The binder covered a largely hydrophobic surface on a Band 7 domain-containing protein from Protostomia, where helices run beside a few strands and acidic side chains sit along the edges.

Target sequence: MTLQVESPCVYTSQGVPISVTGIAQVKIQGQNEDMLLTACEQFLGKQESEIQHIALVTLEGHQRAIMGSMTVEEIYKDRKKFSKQVFEVASSDLVNMGITVVSYTLKDIRDEE

The starting design was a helical minibinder of 93 residues: SEQALRFGKWLAEAFVELLLEAIERGNPDVILRVLRRAIEFHERKRRENPRVARRFRRRLRENRRAFERALRRFGDDPEVAAAFRRLLRIADQ

Here is the predicted structure of the unmutated complex.
Amino acid sequence: MTLQVESPCVYTSQGVPISVTGIAQVKIQGQNEDMLLTACEQFLGKQESEIQHIALVTLEGHQRAIMGSMTVEEIYKDRKKFSKQVFEVASSDLVNMGITVVSYTLKDIRDEE
Amino acid sequence: SEQALRFGKWLAEAFVELLLEAIERGNPDVILRVLRRAIEFHERKRRENPRVARRFRRRLRENRRAFERALRRFGDDPEVAAAFRRLLRIADQ
């Protein structure tokens, strides 16, 4: 499943406001029996809007945190570094919800004034 | 909202995938636990969001042969057999 991850008007480490759109590909975590059962419990206990909200807020939160830790130049010039950091942190959190991040890609960067 | 509905349909399909994964791994205790949760998921969604429940039933029907094989393979346990039979009845609703 494809999730669009929006972070509008976020201040970089230099205090420069930018907006970022990321694209995350996600799937259900099923690497072992404990993870299967954990995924079932997470999905059973919540409504669809709650699960969607938690997944997107988690992705958006990590995207914002990484934006705030980098300079504008790093984000524009080294999109690979940005994408890798978001992917790694988001993957570790979402696995606890039974969700595997397959990929994360920086789609768009916008200057804010 | 339309995005929440798409997410709900994806979760319904993901639940069927988790059940197929449990069957492939072949642990009867895990299979039974996942079966019971899948059945309860349908019972909740039938009331809360009929479109999600319908997607779940459709995905069950698409995989009917796999569930019928699993019933033959694991059906020596009467609780597992009963759970698979209930799942197959749900598919036909």

Its first helix lay across the target's M1, I28, F43 and I51, while its second followed the target from E33 to L44. All structures and outcomes here came from computer prediction, with nothing measured at the bench. Each variant was compared with the best design so far, called the parent sequence.

The first variant was L11Q+A22E. In the binder's first helix, L11 packed against the target's F43, E48 and I51, while A22 grazed target L36. The pair ranked lower and gave no reliable pose. A polar glutamine may have been a poor match for that greasy patch, though the added charge could also have mattered.

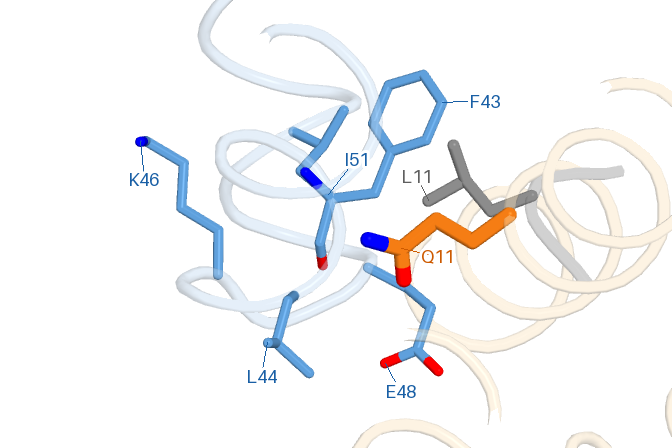
L11Q is overlaid on the earlier design's pose near target F43, E48 and I51, with the old side chain gray, the new one orange and target residues blue. In every panel, a dashed line is a polar contact in that particular model; some don't hold up in repeat predictions, and the text doesn't count them.

F7D+K45P changed both helices. Binder F7 rested on the target's M1, L3, I51 and Q52, and binder K45 formed a salt bridge with target E48. Binding was predicted to diminish, with no dependable pose. Both mutations were plausible causes, since aspartate is costly to bury and proline disrupts helices.

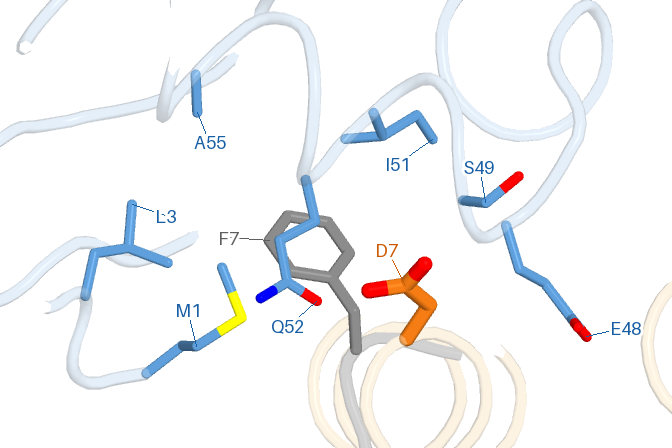
F7D is shown near target M1, L3, I51 and Q52.

F15I replaced a first-helix ring that touched the target's C40 and F43. It ranked lower, and the complex could not be modelled with confidence. Isoleucine is also hydrophobic, so its branched shape may have been the problem.

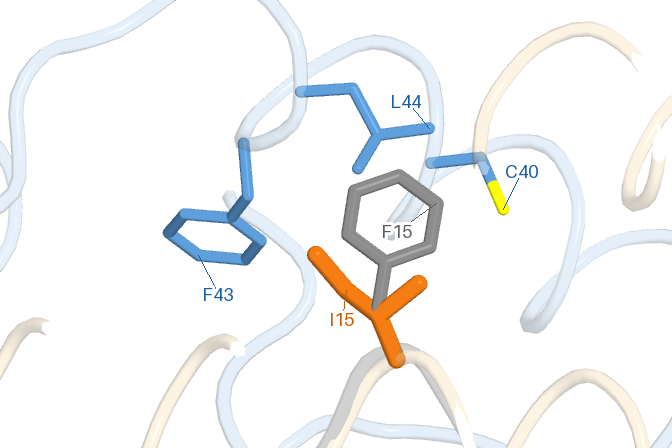
F15I is shown beside target C40, F43 and L44.

In F7W+A14S, the binder's ring on target M1, L3, I51 and Q52 grew, and its alanine against target I28 gained a hydroxyl. This variant ranked higher and became the parent sequence. W7 kept the old contacts and reached target A55, S14 stayed on I28, and binder F15 picked up target L44. The broader ring probably covered the patch better, though neither mutation was tested alone.

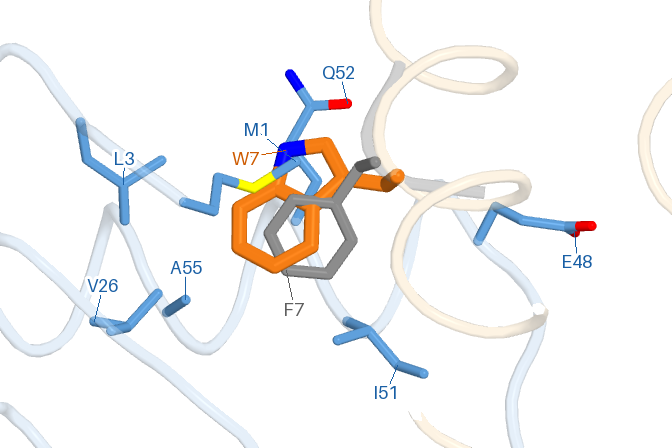
F7W is shown among target M1, L3, I51, Q52 and A55.

L18K+R44N came next. Binder L18 nestled among the target's I28, A39, C40 and F43, while binder R44 lay on target L44 and hydrogen-bonded to its backbone. The variant ranked lower, without a trustworthy pose. Lysine likely put charge in an oily spot, and asparagine may have been too short to replace arginine.

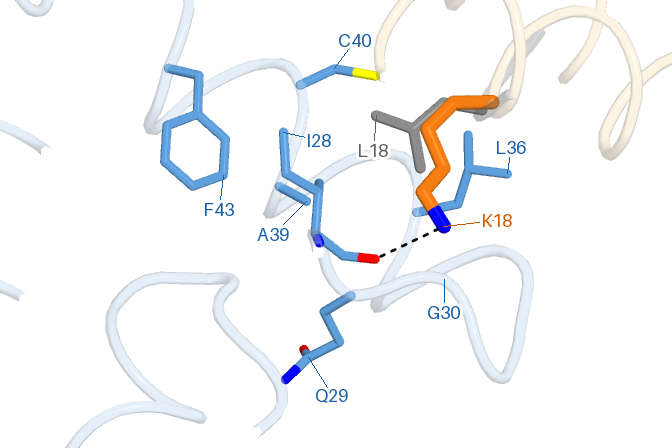
L18K is shown near target I28, A39, C40 and F43.

W7H+G8H+E48Y+V52K altered the binder's tryptophan on the M1 and I51 patch and several peripheral positions. Binder G8 and V52 skimmed target E48, and the binder's own E48, in a loop, skimmed target Q47. Predicted binding diminished sharply, and no clear pose emerged. Losing the large ring was one plausible cause, and crowding where glycine had been was another.

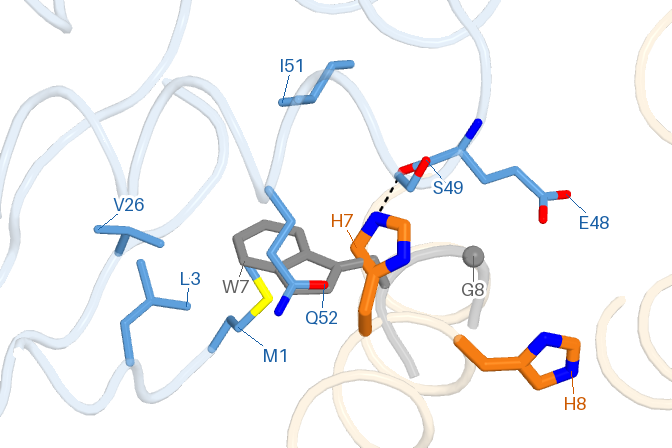
W7H and G8H are shown near target M1, L3, E48 and I51.

Q3A+R6E addressed the start of the first helix, where Q3 brushed target Q52 and R6 lay on target M1, bonding to the backbone of T2. The ranking hardly moved, so the parent sequence stayed. A3 still brushed Q52, while E6 only grazed M1 and lacked the hydrogen bond, suggesting that this edge contributed little.

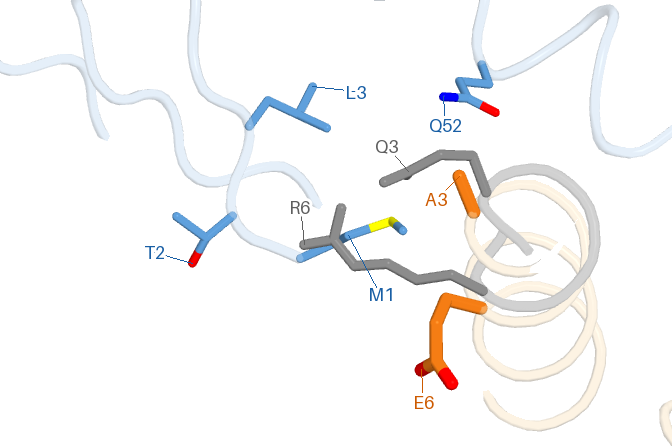
R6E and Q3A are shown beside target M1, T2 and Q52.

In L5Y+F15S+R33S+E40R, binder L5 had no lasting target contact, F15 touched target C40, F43 and L44, R33 touched target L37, and E40 touched target L44. The variant ranked about level and was not kept. S15 retained only L44, S33 grazed L37, and neither Y5 nor R40 held a contact. Binder L18 and R37 also lost some packing. The contacts did not explain this tolerance, but F15's ring was evidently dispensable in this combination.

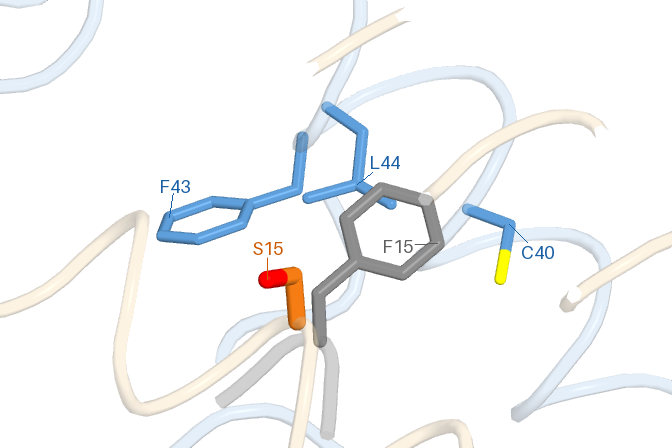
F15S is shown beside target C40, F43 and L44.

Q3D+W7N swapped the binder's glutamine at the fringe of target Q52 and its tryptophan spanning target M1, L3, I51, Q52 and A55. It was predicted to diminish binding. D3 remained marginal, and N7 touched target E48 and hydrogen-bonded to Q52 but left the hydrophobic residues. Binder R6 also let go of target M1 and T2. A new hydrogen bond apparently could not repay the lost packing.

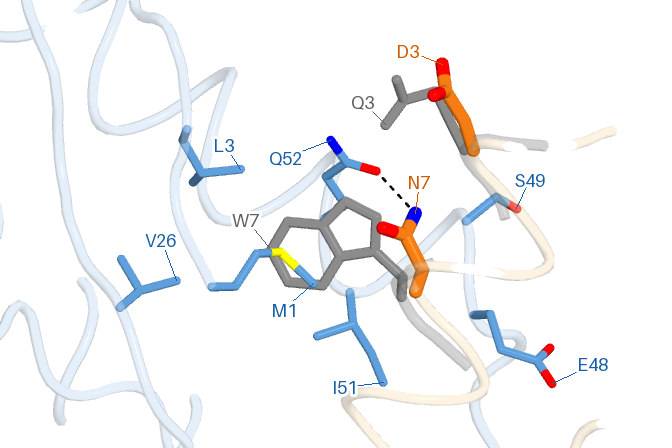
W7N and Q3D are shown near target M1, L3, I51 and Q52.

L11I+E17M reshaped the binder's leucine on target F43, E48 and I51 and replaced a glutamate that just reached target I28. Predicted binding got a boost, and both mutations were carried forward. I11 had the same partners, while M17 had no steady ones. Isoleucine may have fitted more snugly, but the contacts left the gain unexplained.

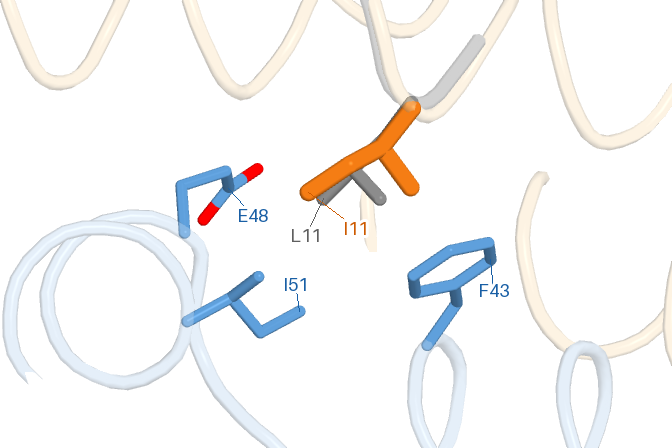
L11I is shown against target F43, E48 and I51.

S14L+N27T changed the binder's serine against target I28 and a loop asparagine that hydrogen-bonded to target E33. This pair ranked far lower, with no convincing pose. Leucine may have been too bulky where alanine and serine had fitted, and threonine may have broken the loop's bond.

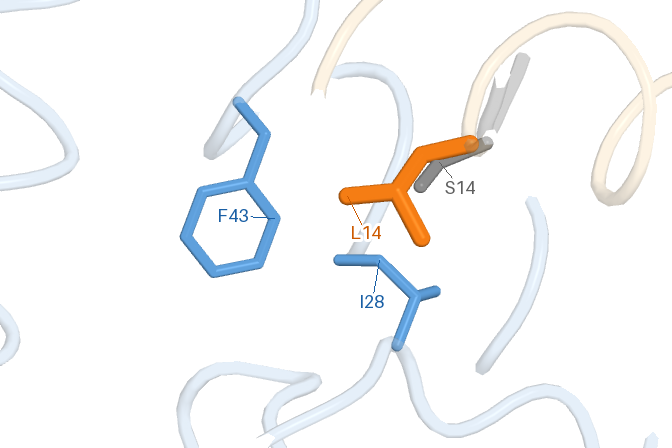
S14L is shown beside target I28 and F43.

I11V+R25N shortened the binder's isoleucine on target F43, E48 and I51, along with an arginine that bonded to the backbone of target G30 and Q31. It ranked lower. V11 kept only F43, and N25 merely brushed target L36, although binder E21 gained target G30. Both replacements seemed to lack the necessary reach.

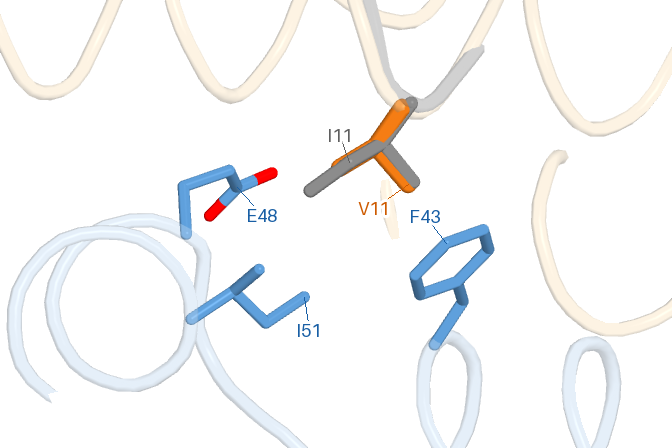
I11V is shown near target F43, E48 and I51.

R37Y replaced a second-helix arginine that lay across the target's C40, E41 and L44 and formed a salt bridge with E41. It was predicted to boost binding and joined the parent sequence. Y37 kept that packing and hydrogen-bonded to E41, while binder R33 took over the salt bridge and binder L18 lost target A39. Tyrosine likely suited this mixed surface, offering a ring to the nonpolar part and a hydroxyl to the acid.

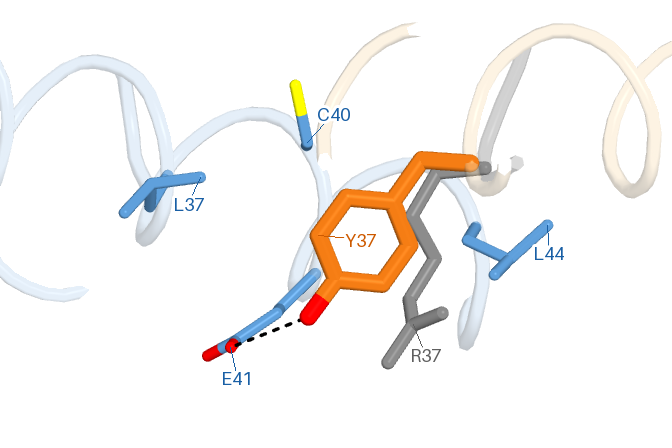
R37Y is shown against target C40, E41 and L44.

W7F+I11S+S14A+V30L revisited the binder positions facing target M1 and I51, F43, and I28, and enlarged a second-helix valine on target E33 and L37. The combination ranked lower. F7 kept its partners and added target L56, A14 and L30 kept theirs, but S11 held only F43. Other contacts shifted both ways, including loss of binder R33's salt bridge. Shrinking position 11 was the likeliest cost, echoing the valine result.

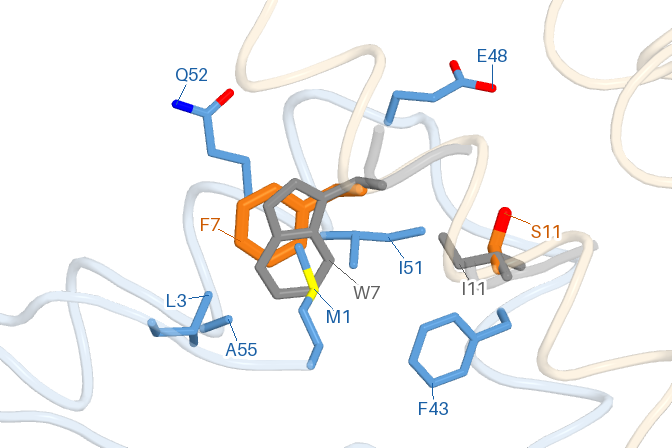
W7F and I11S are shown near target M1, F43, E48 and I51.

R44Q+K45D removed the binder's arginine bonded to the backbone of target L44 and its lysine paired with target E48. This ranked far lower. Q44 only skimmed target L44 and G45, and D45 brought its negative charge close to E48. Repulsion in place of attraction, compounded by the lost hydrogen bond, probably accounted for much of the drop.

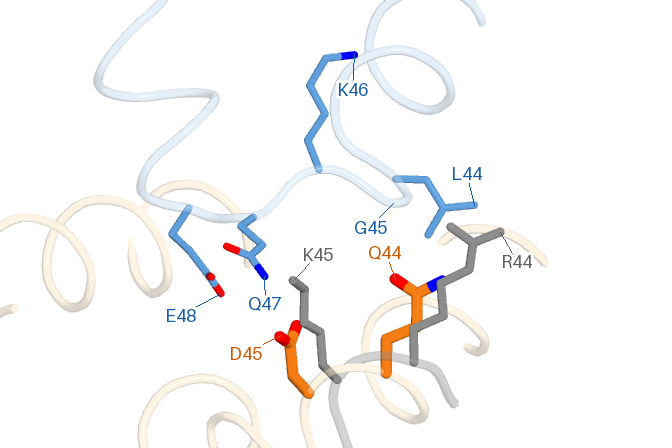
R44Q and K45D are shown beside target L44, G45 and E48.

V30L+R33K made conservative swaps in the second helix, where V30 touched target E33 and L37, and R33 touched L37 and paired with target E41. Predicted binding was essentially unchanged, and neither mutation was kept. L30 had the same partners, and K33 held L37 without the salt bridge, which therefore seemed to matter little.

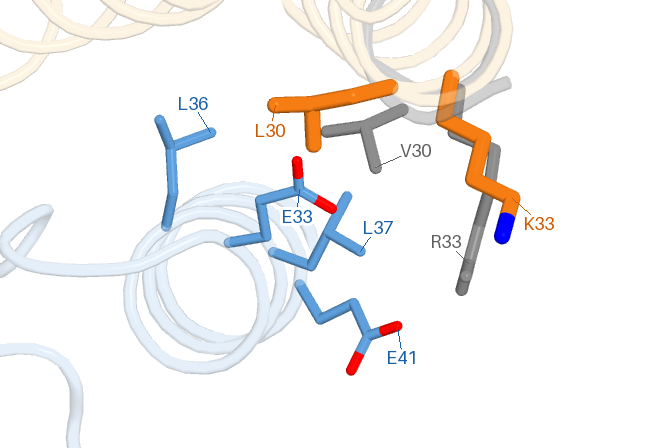
V30L and R33K are shown near target E33, L37 and E41.

V30R+V52K put positive charges in place of binder valines, one on target E33 and L37, the other in the third helix and barely reaching target E48. Binding was predicted to diminish greatly, and the pose was uncertain. Nearby acids evidently did not guarantee a welcome, perhaps because the valines helped the binder's own packing. V52K had also appeared in an earlier steep drop, but was never isolated.

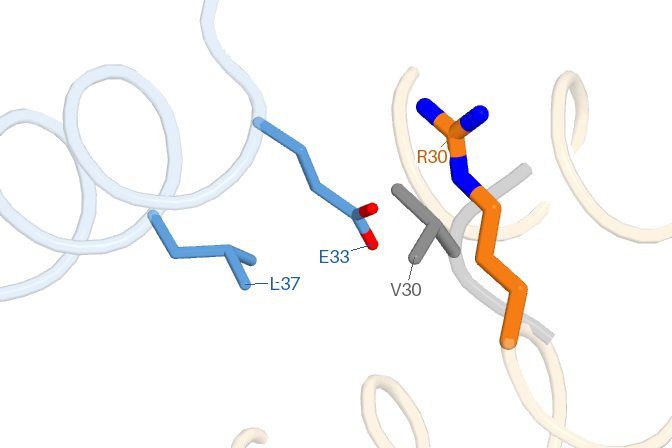
V30R is shown beside target E33 and L37.

In Q3E+V30L+F41W+E48R, binder Q3 had brushed target Q52, V30 had rested on target E33 and L37, F41 had grazed target L44, and the binder's E48 had no steady partner. The set ranked higher and was adopted whole. E3 now packed on Q52 and W41 on L44, L30 kept its partners, and R48 stayed clear, while binder I11, L18 and A22 each lost some packing. Fuller coverage of L44 may have helped, but credit could not be assigned.

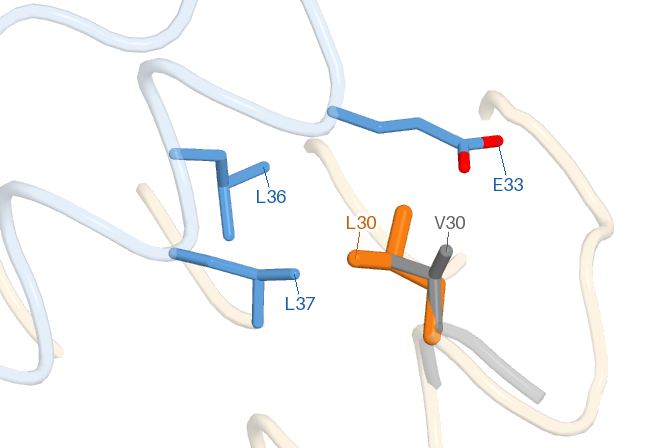
V30L is shown near target E33, L36 and L37.

A4L+K45R enlarged a first-helix alanine that skimmed target E48 and Q52 and replaced the binder's lysine paired with E48. Together they were predicted to boost binding, and both were kept. L4 settled on target S49, R45 preserved the salt bridge while bonding to the backbone of target K46, and binder W10 gained target F43. Arginine's branched tip can serve several partners at once, which may have complemented the added packing.

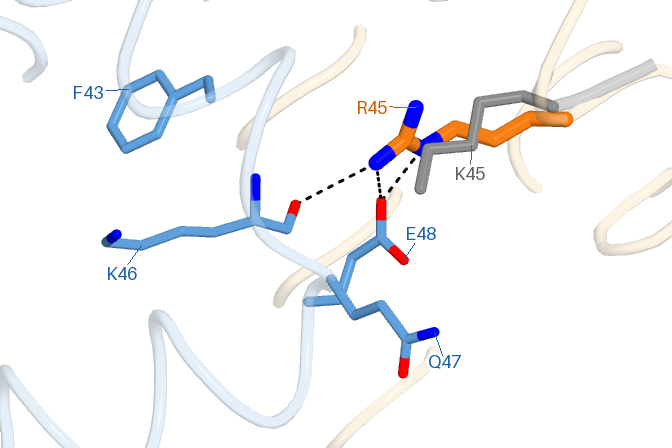
K45R is shown beside target K46, Q47 and E48.

That variant was the overall best, ranking far higher than the starting design with a confidently predicted interface. It carried Q3E+A4L+F7W+L11I+A14S+E17M+V30L+R37Y+F41W+K45R+E48R.

Final sequence: SEELLRWGKWIAESFVMLLLEAIERGNPDLILRVLRYAIEWHERRRRRNPRVARRFRRRLRENRRAFERALRRFGDDPEVAAAFRRLLRIADQ

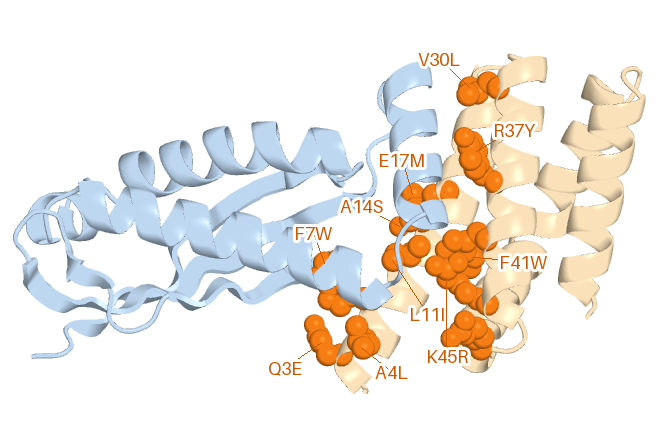
The whole final complex is shown with the target pale blue, the binder pale orange and side chains that differ from the start as orange spheres.

For this target, the predictions favored a hydrophobic face on the binder's first helix: a large aromatic at position 7 over target M1, L3 and I51, isoleucine or leucine at 11 against target F43, a small residue at 14 beside target I28, and leucine at 18. Binder W10 also packed here throughout but was never varied. On the second helix, they favored tyrosine at 37 across target C40, E41 and L44, leucine or valine at 30, and a positive side chain at 45 facing target E48. The best design also had tryptophan at 41 on target L44, with arginines at 25 and 44 reaching the target's backbone.

The predictions disfavored polar or short replacements at binder positions 7 and 11, isoleucine at 15, bulk at 14, shorter side chains at 25 and 44, positive charge at 18, 30 or 52, and aspartate or proline at 45. Apart from R37Y and F15I, these preferences came from combined mutations and remained inferences.